# Side-chain requirements of a minibinder against a bacterial DUF2255 protein

A tryptophan in a loop of the target, a bacterial DUF2255 family protein, marked the site examined here, which also held tyrosines, acidic residues and several arginines. Its partner was a helical minibinder of 76 residues. All structures and outcomes came from computational prediction and assessment of the interface, and none was measured.

Target sequence: MAEWTTAELADVGQADELRVASSRADGSLRPFVTIWVVRAGDDLYIRSAYGPENGWFRRALASGQGRIRAGGVEKDVTFEQVGAEVADAVDAAYHAKYDRYGPRIVNTVVGAGQELTTIRLLPREA

Starting design: DMEYVKLFKDMSYDEMAEYAEKNGIDLEELIKRLKKVKKKMSAKKYPDEHDALVGVIWRLEILLELQRRKNGKINQ

Modelled complex:
């Protein structure tokens, strides 16, 4: 079972941005897009600021697999949609990391409805 | 305007901020123009280009907010 190392959690969790790419059916990667990322506990989470119909988000869930780049870490991942059971912890992590950007921006990734837009990143070994 | 998407998509926030300052780019106006491009672009026909455009708009809105907070608190 692949897990994030302590160093990976620290490096990705402290990186201001994460680049994410979903896999196509033939296994190739779509181009990377830049988003936010948070660490909560021993897990890494991403959210779609523009909602569940946003293209990168829909394709990530549809393929279930892709790759991330953040904080010097580059890793193949599985995208796992998660819901209410982690929502408060993930909200808190976004606030802790990004409140310096102000509530206008942070409110796009926290609060009611974000259970529809939350993905847990699971590391995959080559 | 899509030249900005290609330019910025691979930059860090610091690189984007430096480029915008050096070139006198009005971030609010650029965001408005890019949102118009987004409205005209078919996400179905151009999914990767649409994703890149949406991503750069998001990052520019963040950069604009960071600049506003700096200017509103610290006039340096």
């Amino acid at each position: 079972m692949a897990e994030w190392t302590t160093a990976e959690l620290a490096d990705v969790g402290q990186a201001d941005e994460l680049r994410v790419a979903s896999s196509r059916a033939d296994g190739s990667l779509r181009p990377f897009v830049t988003i936010w990322v948070v660490r909560a506990g021993d897990d890494l989470y991403i959210r779609s600021a523009y909602g569940p119909e946003n293209g990168w988000f829909r394709r990530a869930l549809a393929s279930g697999q892709g790759r991330i780049r953040a904080g010097g870490v580059e890793k193949d991942v599985t995208f796992e949609q998660v819901g209410a059971e982690v929502a408060d912890a993930v909200d808190a992590a976004y606030h802790a990391k990004y409140d310096r950007y102000g509530p206008r921006i942070v409110n796009t990734v926290v609060g009611a409805g974000q259970e529809l837009t939350t993905i847990r990143l699971l590391p995959r070994e080559a | 305007d899509m030249e900005y998407v290609k330019l910025f998509k691979d930059m860090s926030y610091d690189e984007m901020a430096e480029y915008a300052e050096k070139n006198g780019i009005d971030l609010e106006e650029l965001i408005k123009r890019l949102k118009k491009v987004k409205k005209k672009m078919s996400a179905k026909k151009y999914p990767d280009e649409h994703d890149a455009l949406v991503g750069v708009i998001w990052r520019l809105e963040i950069l604009l907010e960071l600049q506003r907070r700096k200017n509103g608190k610290i006039n340096q």

The binder met the target mainly through helix 4, while residues in helices 1 and 2 reached target D16, E17 and R19. Every substitution was made in the binder. Each variant was built on and compared with the working design, the best found up to that point, and its substitutions were carried forward only where stated.

## 1. D10N+I62E

D10N+I62E lowered predicted affinity relative to the starting design. In helix 1, N10 kept the backbone hydrogen bond to target R19 but replaced the salt bridge with a hydrogen bond. In helix 4, E62 still lay against target W36, Y101 and I105 and added a hydrogen bond to W36, while binder D51 lost its bond to the backbone of target W56. A carboxylate among hydrophobic side chains was probably costly, although the missing salt bridge may also have contributed.

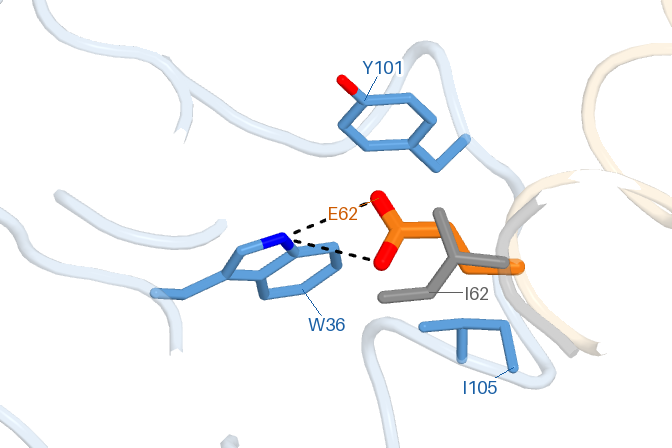
I62E is shown with the old side chain in gray, the new one in orange, and target W36, Y101 and I105 in blue. These views use one predicted model apiece and draw its polar contacts as dashes; the discussion ignores those that don't recur across predictions.

## 2. D51L+L66S

Predicted affinity was lower with D51L+L66S. In helix 4, D51 had formed a salt bridge with target R59 and a hydrogen bond to the backbone of target W56. Leucine could make neither, and simply rested against target V33, G55 and W56. Farther along the helix, S66 still met target Y101 but offered less nonpolar surface. Either change could explain the decline.

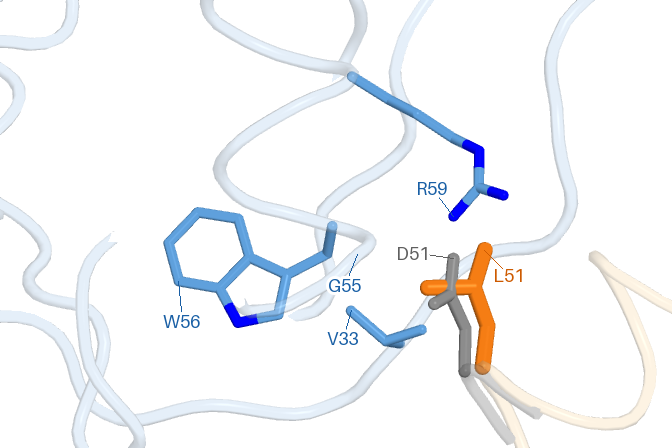
D51L is shown with target V33, G55, W56 and R59.

## 3. Y13W+D51S

The Y13W+D51S variant had lower predicted affinity. In helix 2, Y13 had contacted target D16 and E17 and hydrogen-bonded to the latter; W13 stayed against E17, with a backbone hydrogen bond, but left D16. S51 lost contact with target W56 and held target R59 by a hydrogen bond instead of a salt bridge. This again suggested a role for the aspartate, without isolating it.

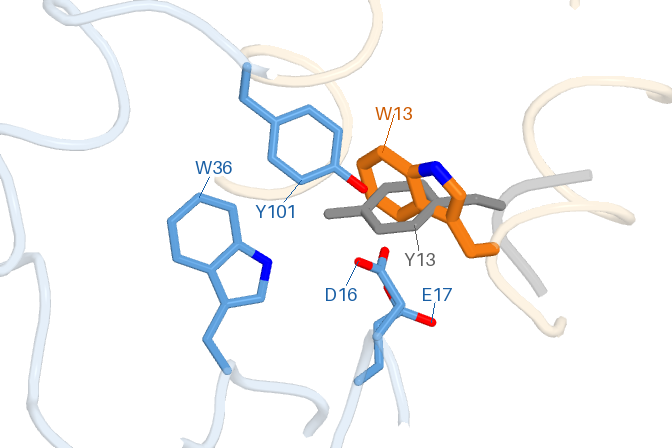
Y13W appears beside target D16, E17, W36 and Y101.

## 4. V54M

V54M left predicted affinity about the same. Valine and methionine at this helix 4 position both leaned on target Y50, so the longer, more flexible chain apparently offered no net advantage.

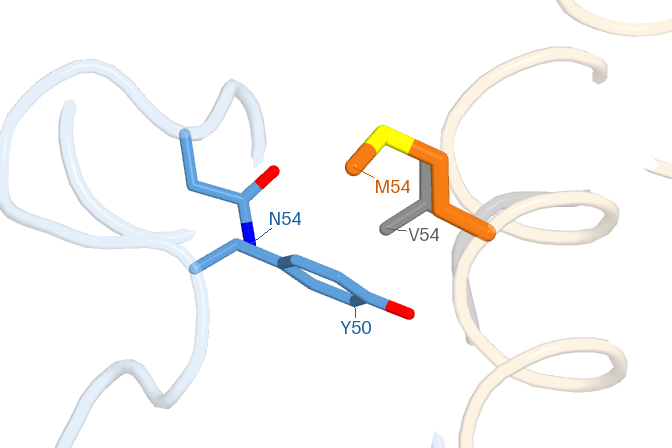
V54M is drawn with target Y50 and N54.

## 5. P47A+V54I

With P47A+V54I, predicted affinity fell. A47, like the proline it replaced in helix 4, only grazed target R30 and R59, and I54 preserved the contact with target Y50. The contacts did not explain the result, though proline's rigid ring may have helped shape the local backbone.

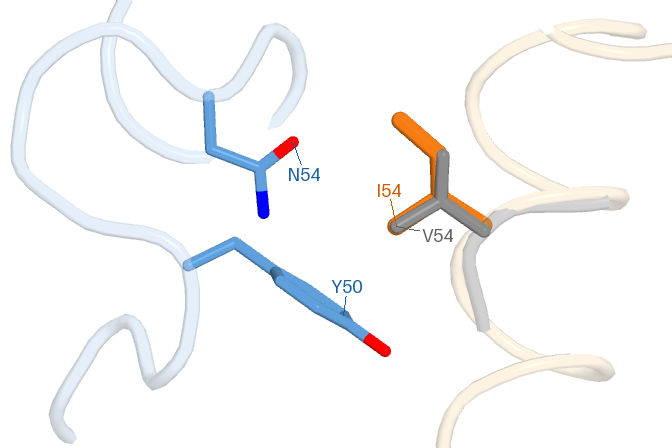
V54I is shown near target Y50 and N54.

## 6. P47W+R59F

P47W+R59F gave a much lower predicted affinity. Binder R59, in helix 4, had formed a salt bridge with target E17 and lain against target T34, whereas F59 scarcely reached E17. W47 settled against target R59, and nearby binder D51 lost its hold on target W56, meeting G55 instead. The bulky indole may have disturbed that region, compounding the loss of the charge pair.

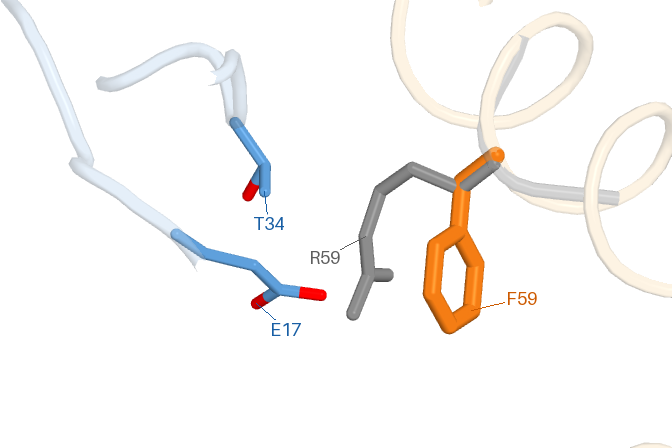
R59F is shown with target E17 and T34.

## 7. L66F+R69L

Predicted affinity was higher with L66F+R69L, which became the working design. Both new helix 4 side chains lay against target Y101, as their predecessors had. L69 gave up the arginine's hydrogen bond to the backbone of target R100 and its contact with G102, while binder D51 gained contact with target G55. An aromatic partner may have suited Y101, and removing a positive charge near target R100 and R104 may have helped, but the effects could not be separated.

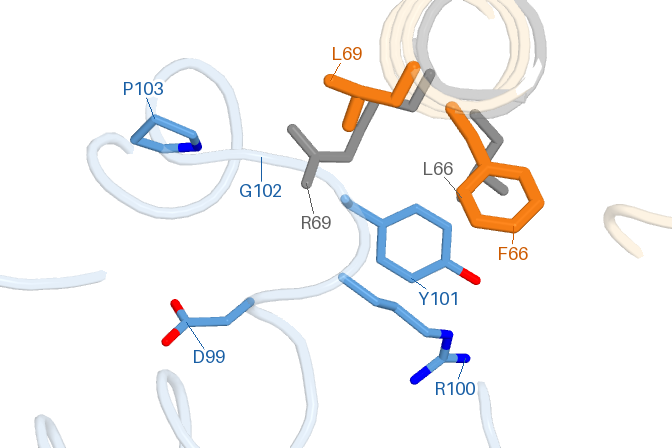
R69L and L66F appear with target D99, R100, Y101, G102 and P103.

## 8. R59S+E61Q

R59S+E61Q made little difference to predicted affinity. S59 lost the salt bridge to target E17 and only brushed T34. In the same helix, Q61 hydrogen-bonded to target Y50, which the glutamate had hardly reached. Elsewhere, binder M11 and Y13 gained backbone hydrogen bonds to target R19 and E17, respectively, while Y13 lost its earlier bond to E17 and binder D51 lost its bond to target W56. Gains and losses may have cancelled; the salt bridge was dispensable in this combination.

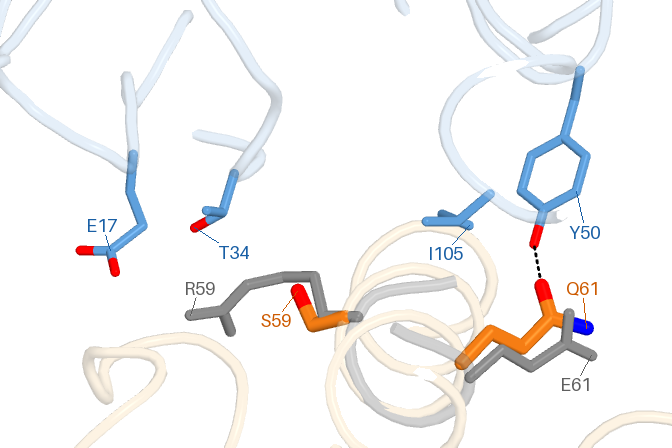
E61Q and R59S are drawn with target E17, T34, Y50 and I105.

## 9. Y13D+L69P

Predicted affinity dropped sharply with Y13D+L69P. In the working design, Y13 contacted target D16, E17 and Y101 and hydrogen-bonded to E17 and W36. D13 made only a backbone bond to E17 and placed a negative charge beside both acidic residues. P69 lost contact with target Y101. Charge repulsion and distortion of helix 4 by proline were both plausible causes.

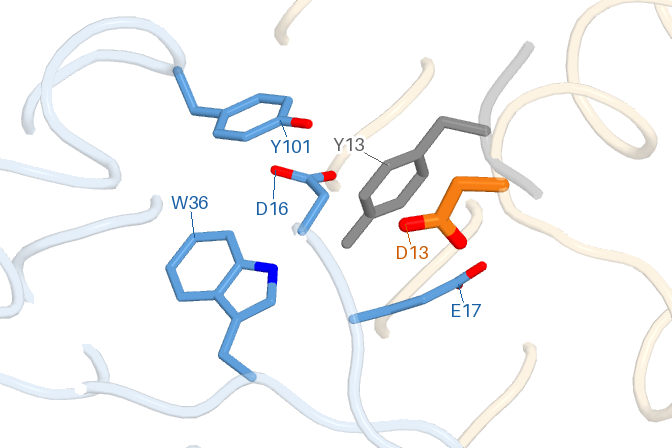
Y13D is shown with target D16, E17, W36 and Y101.

## 10. P47R+R59W

P47R+R59W resulted in lower predicted affinity. W59 exchanged the salt bridge for broad contact with target E17, T34, I35 and W36 and a hydrogen bond to the T34 backbone. Binder Y13, however, lost its side-chain contacts with target D16 and E17, gaining a backbone bond to E17 instead, and R47 brought positive charge close to target R30 and R59. These costs may have outweighed any benefit from the indole.

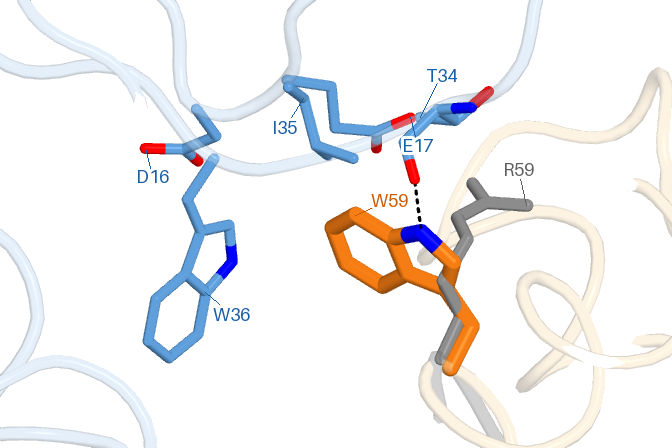
R59W appears among target D16, E17, T34, I35 and W36.

## 11. R68W

The single substitution R68W lowered predicted affinity. Binder R68, in helix 4, had sat near the similarly charged target R104, while tryptophan found no stable partner on the target. Relieving that repulsion might have been expected to help, so the contacts left this outcome unexplained.

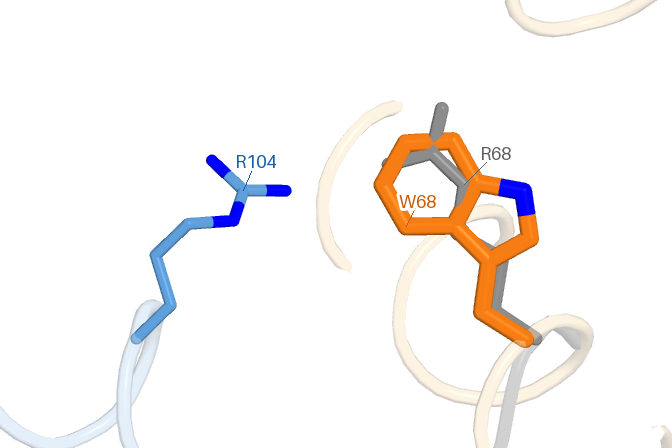
R68W is shown with target R104.

## 12. M11Q

Predicted affinity was essentially unchanged by M11Q. Both residues at this loop position made only glancing contact with target E17 and R19, consistent with a side chain that contributed little to the interface.

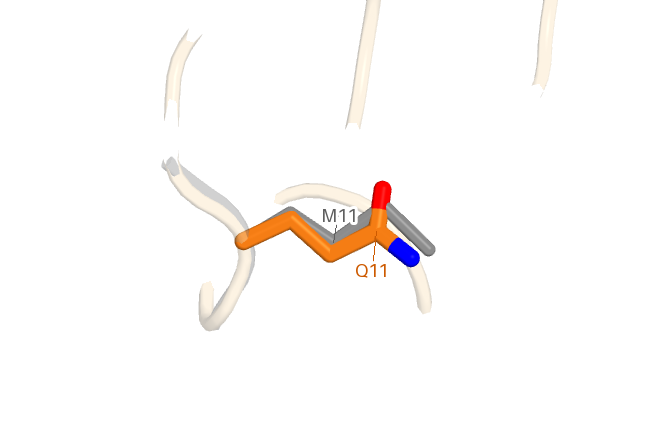
M11Q is shown with no target residue close enough to be drawn.

## 13. P47D+W58F

For P47D+W58F, predicted affinity was far lower. In helix 4, W58 had spanned target I35, W36, A49 and Y50. The smaller phenylalanine retained A49 and Y50 and reached target I105, but lost I35 and W36. D47 gained a salt bridge with target R30 and contact with target R59. Since those additions looked favorable, loss of the indole was a likely cause, although removal of the proline may have shared responsibility.

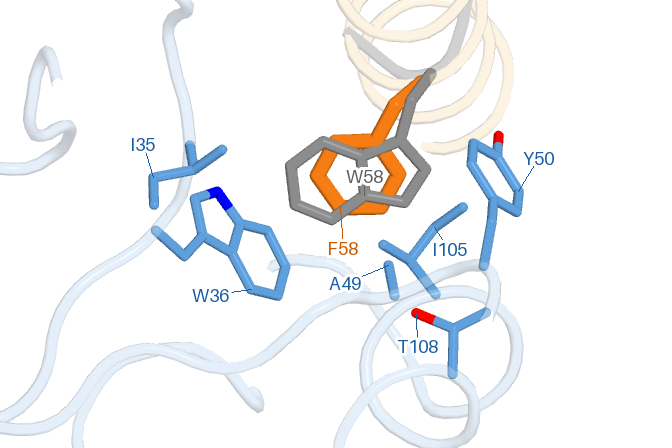
W58F is drawn with target I35, W36, A49, Y50, I105 and T108.

## 14. Y13A

Y13A had about the same predicted affinity as the working design. Alanine shed the tyrosine's side-chain contacts with target D16, E17, W36 and Y101, but made a backbone hydrogen bond to E17, and binder M11 gained one to target R19. The ring was therefore dispensable, perhaps because backbone bonding compensated. Its absence alone was unlikely to explain the result of Y13D+L69P.

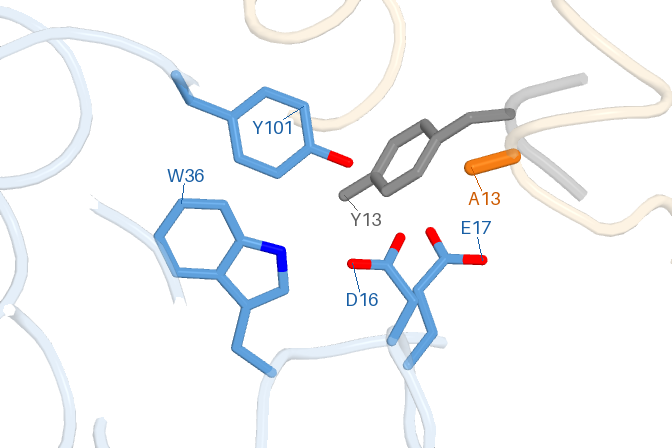
Y13A appears with target D16, E17, W36 and Y101.

## 15. Y13L+E61D

Y13L+E61D raised predicted affinity, and both substitutions joined the working design. L13 kept the contact with target Y101 and traded the tyrosine's other interactions for a backbone hydrogen bond to target E17. Whereas E61 had only skimmed the target, D61 formed a salt bridge with target R104 and lay against I105, which binder I62 ceased to contact. The new charge pair offered a reasonable explanation, but the leucine may also have contributed.

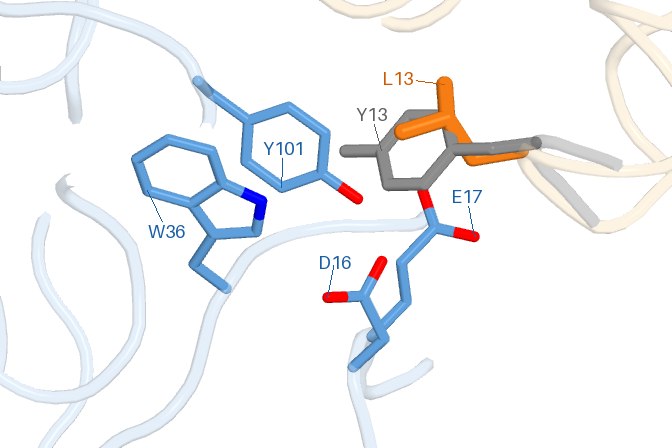
Y13L is shown beside target D16, E17, W36 and Y101.

## 16. K9P+D48L

A much lower predicted affinity followed K9P+D48L. In helix 4, L48 touched target R30 and P31 but could not reproduce the aspartate's salt bridges to target R24 and R30. In helix 1, P9 preserved the backbone hydrogen bond to target R19. Binder L13 also lost its bond to target E17, and binder D51 no longer nestled against target W56. The missing salt bridges probably mattered, though proline may also have strained helix 1.

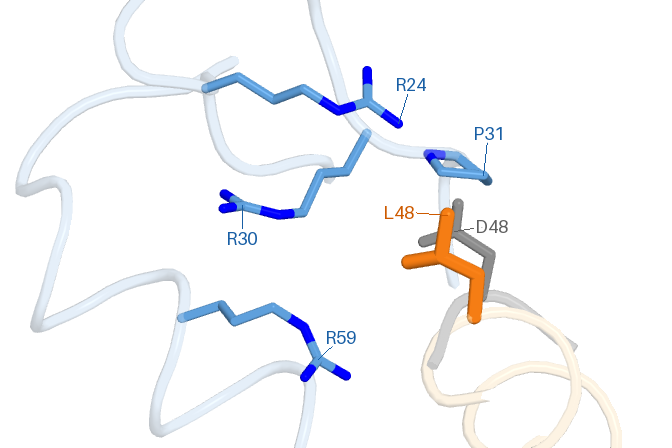
D48L is drawn with target R24, R30, P31 and R59.

## 17. N71E

N71E gave higher predicted affinity and was retained. Neither residue at this helix 4 position made lasting contact with the target. Elsewhere, binder W58 gained contact with target I105 and a hydrogen bond to T108, binder I62 regained target I105, and binder L69 lost target G102. The effect was presumably indirect, perhaps through a shift of the helix or long-range attraction to the target's arginines.

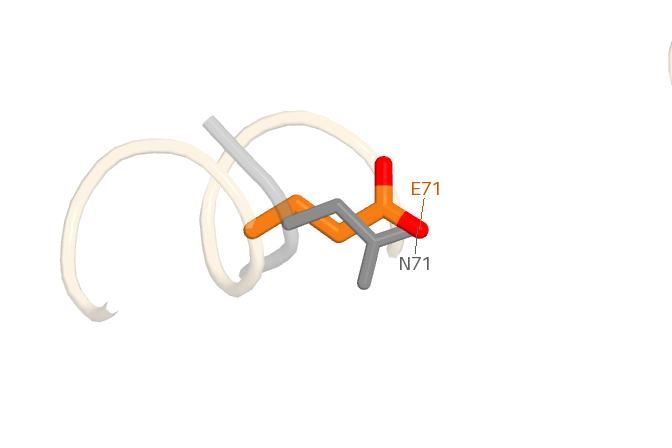
N71E is shown without target residues, none being near enough to draw.

## The final design and the preferences of the site

The best design overall carried Y13L+E61D+L66F+R69L+N71E. Its predicted affinity was far higher than that of the starting design, and its interface was modelled with confidence.

Final sequence: DMEYVKLFKDMSLDEMAEYAEKNGIDLEELIKRLKKVKKKMSAKKYPDEHDALVGVIWRLDILLEFQRLKEGKINQ

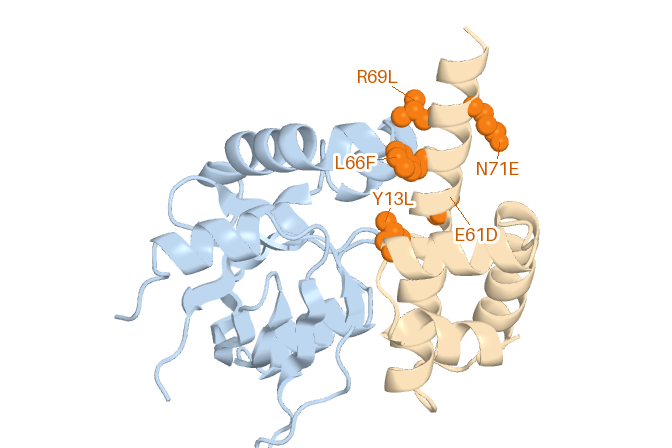
The final complex is shown with the target in pale blue, the binder in pale orange, and side chains that differ from the start as orange spheres.

The predictions favored a hydrophobic center on helix 4. Tryptophan at binder position 58 spanned target I35, W36, A49, Y50 and I105, isoleucine at 62 met target W36, Y101 and I105, and phenylalanine at 66 covered target R100 and Y101. Valine or methionine at 54 served against target Y50. Around this center, the favored design paired acids with target arginines: binder D48 with R24 and R30, binder D51 with R59, and binder D61 and E65 with R104. Binder positions 9, 10, 11 and 13 held target R19 and E17 through backbone hydrogen bonds, with room for glutamine at 11 and alanine or leucine at 13. Glutamate was also preferred at 71, outside the contact surface.

The predictions disfavored variants that removed the acids at 48 or 51, shrank W58, put an acid at 13 or 62, placed an aromatic residue at 59, or introduced proline at 9 or 69. Every variant replacing P47 also had lower predicted affinity. These cautions all came from paired substitutions and remained inferences about the individual positions; only the penalty for tryptophan at 68 was seen in isolation.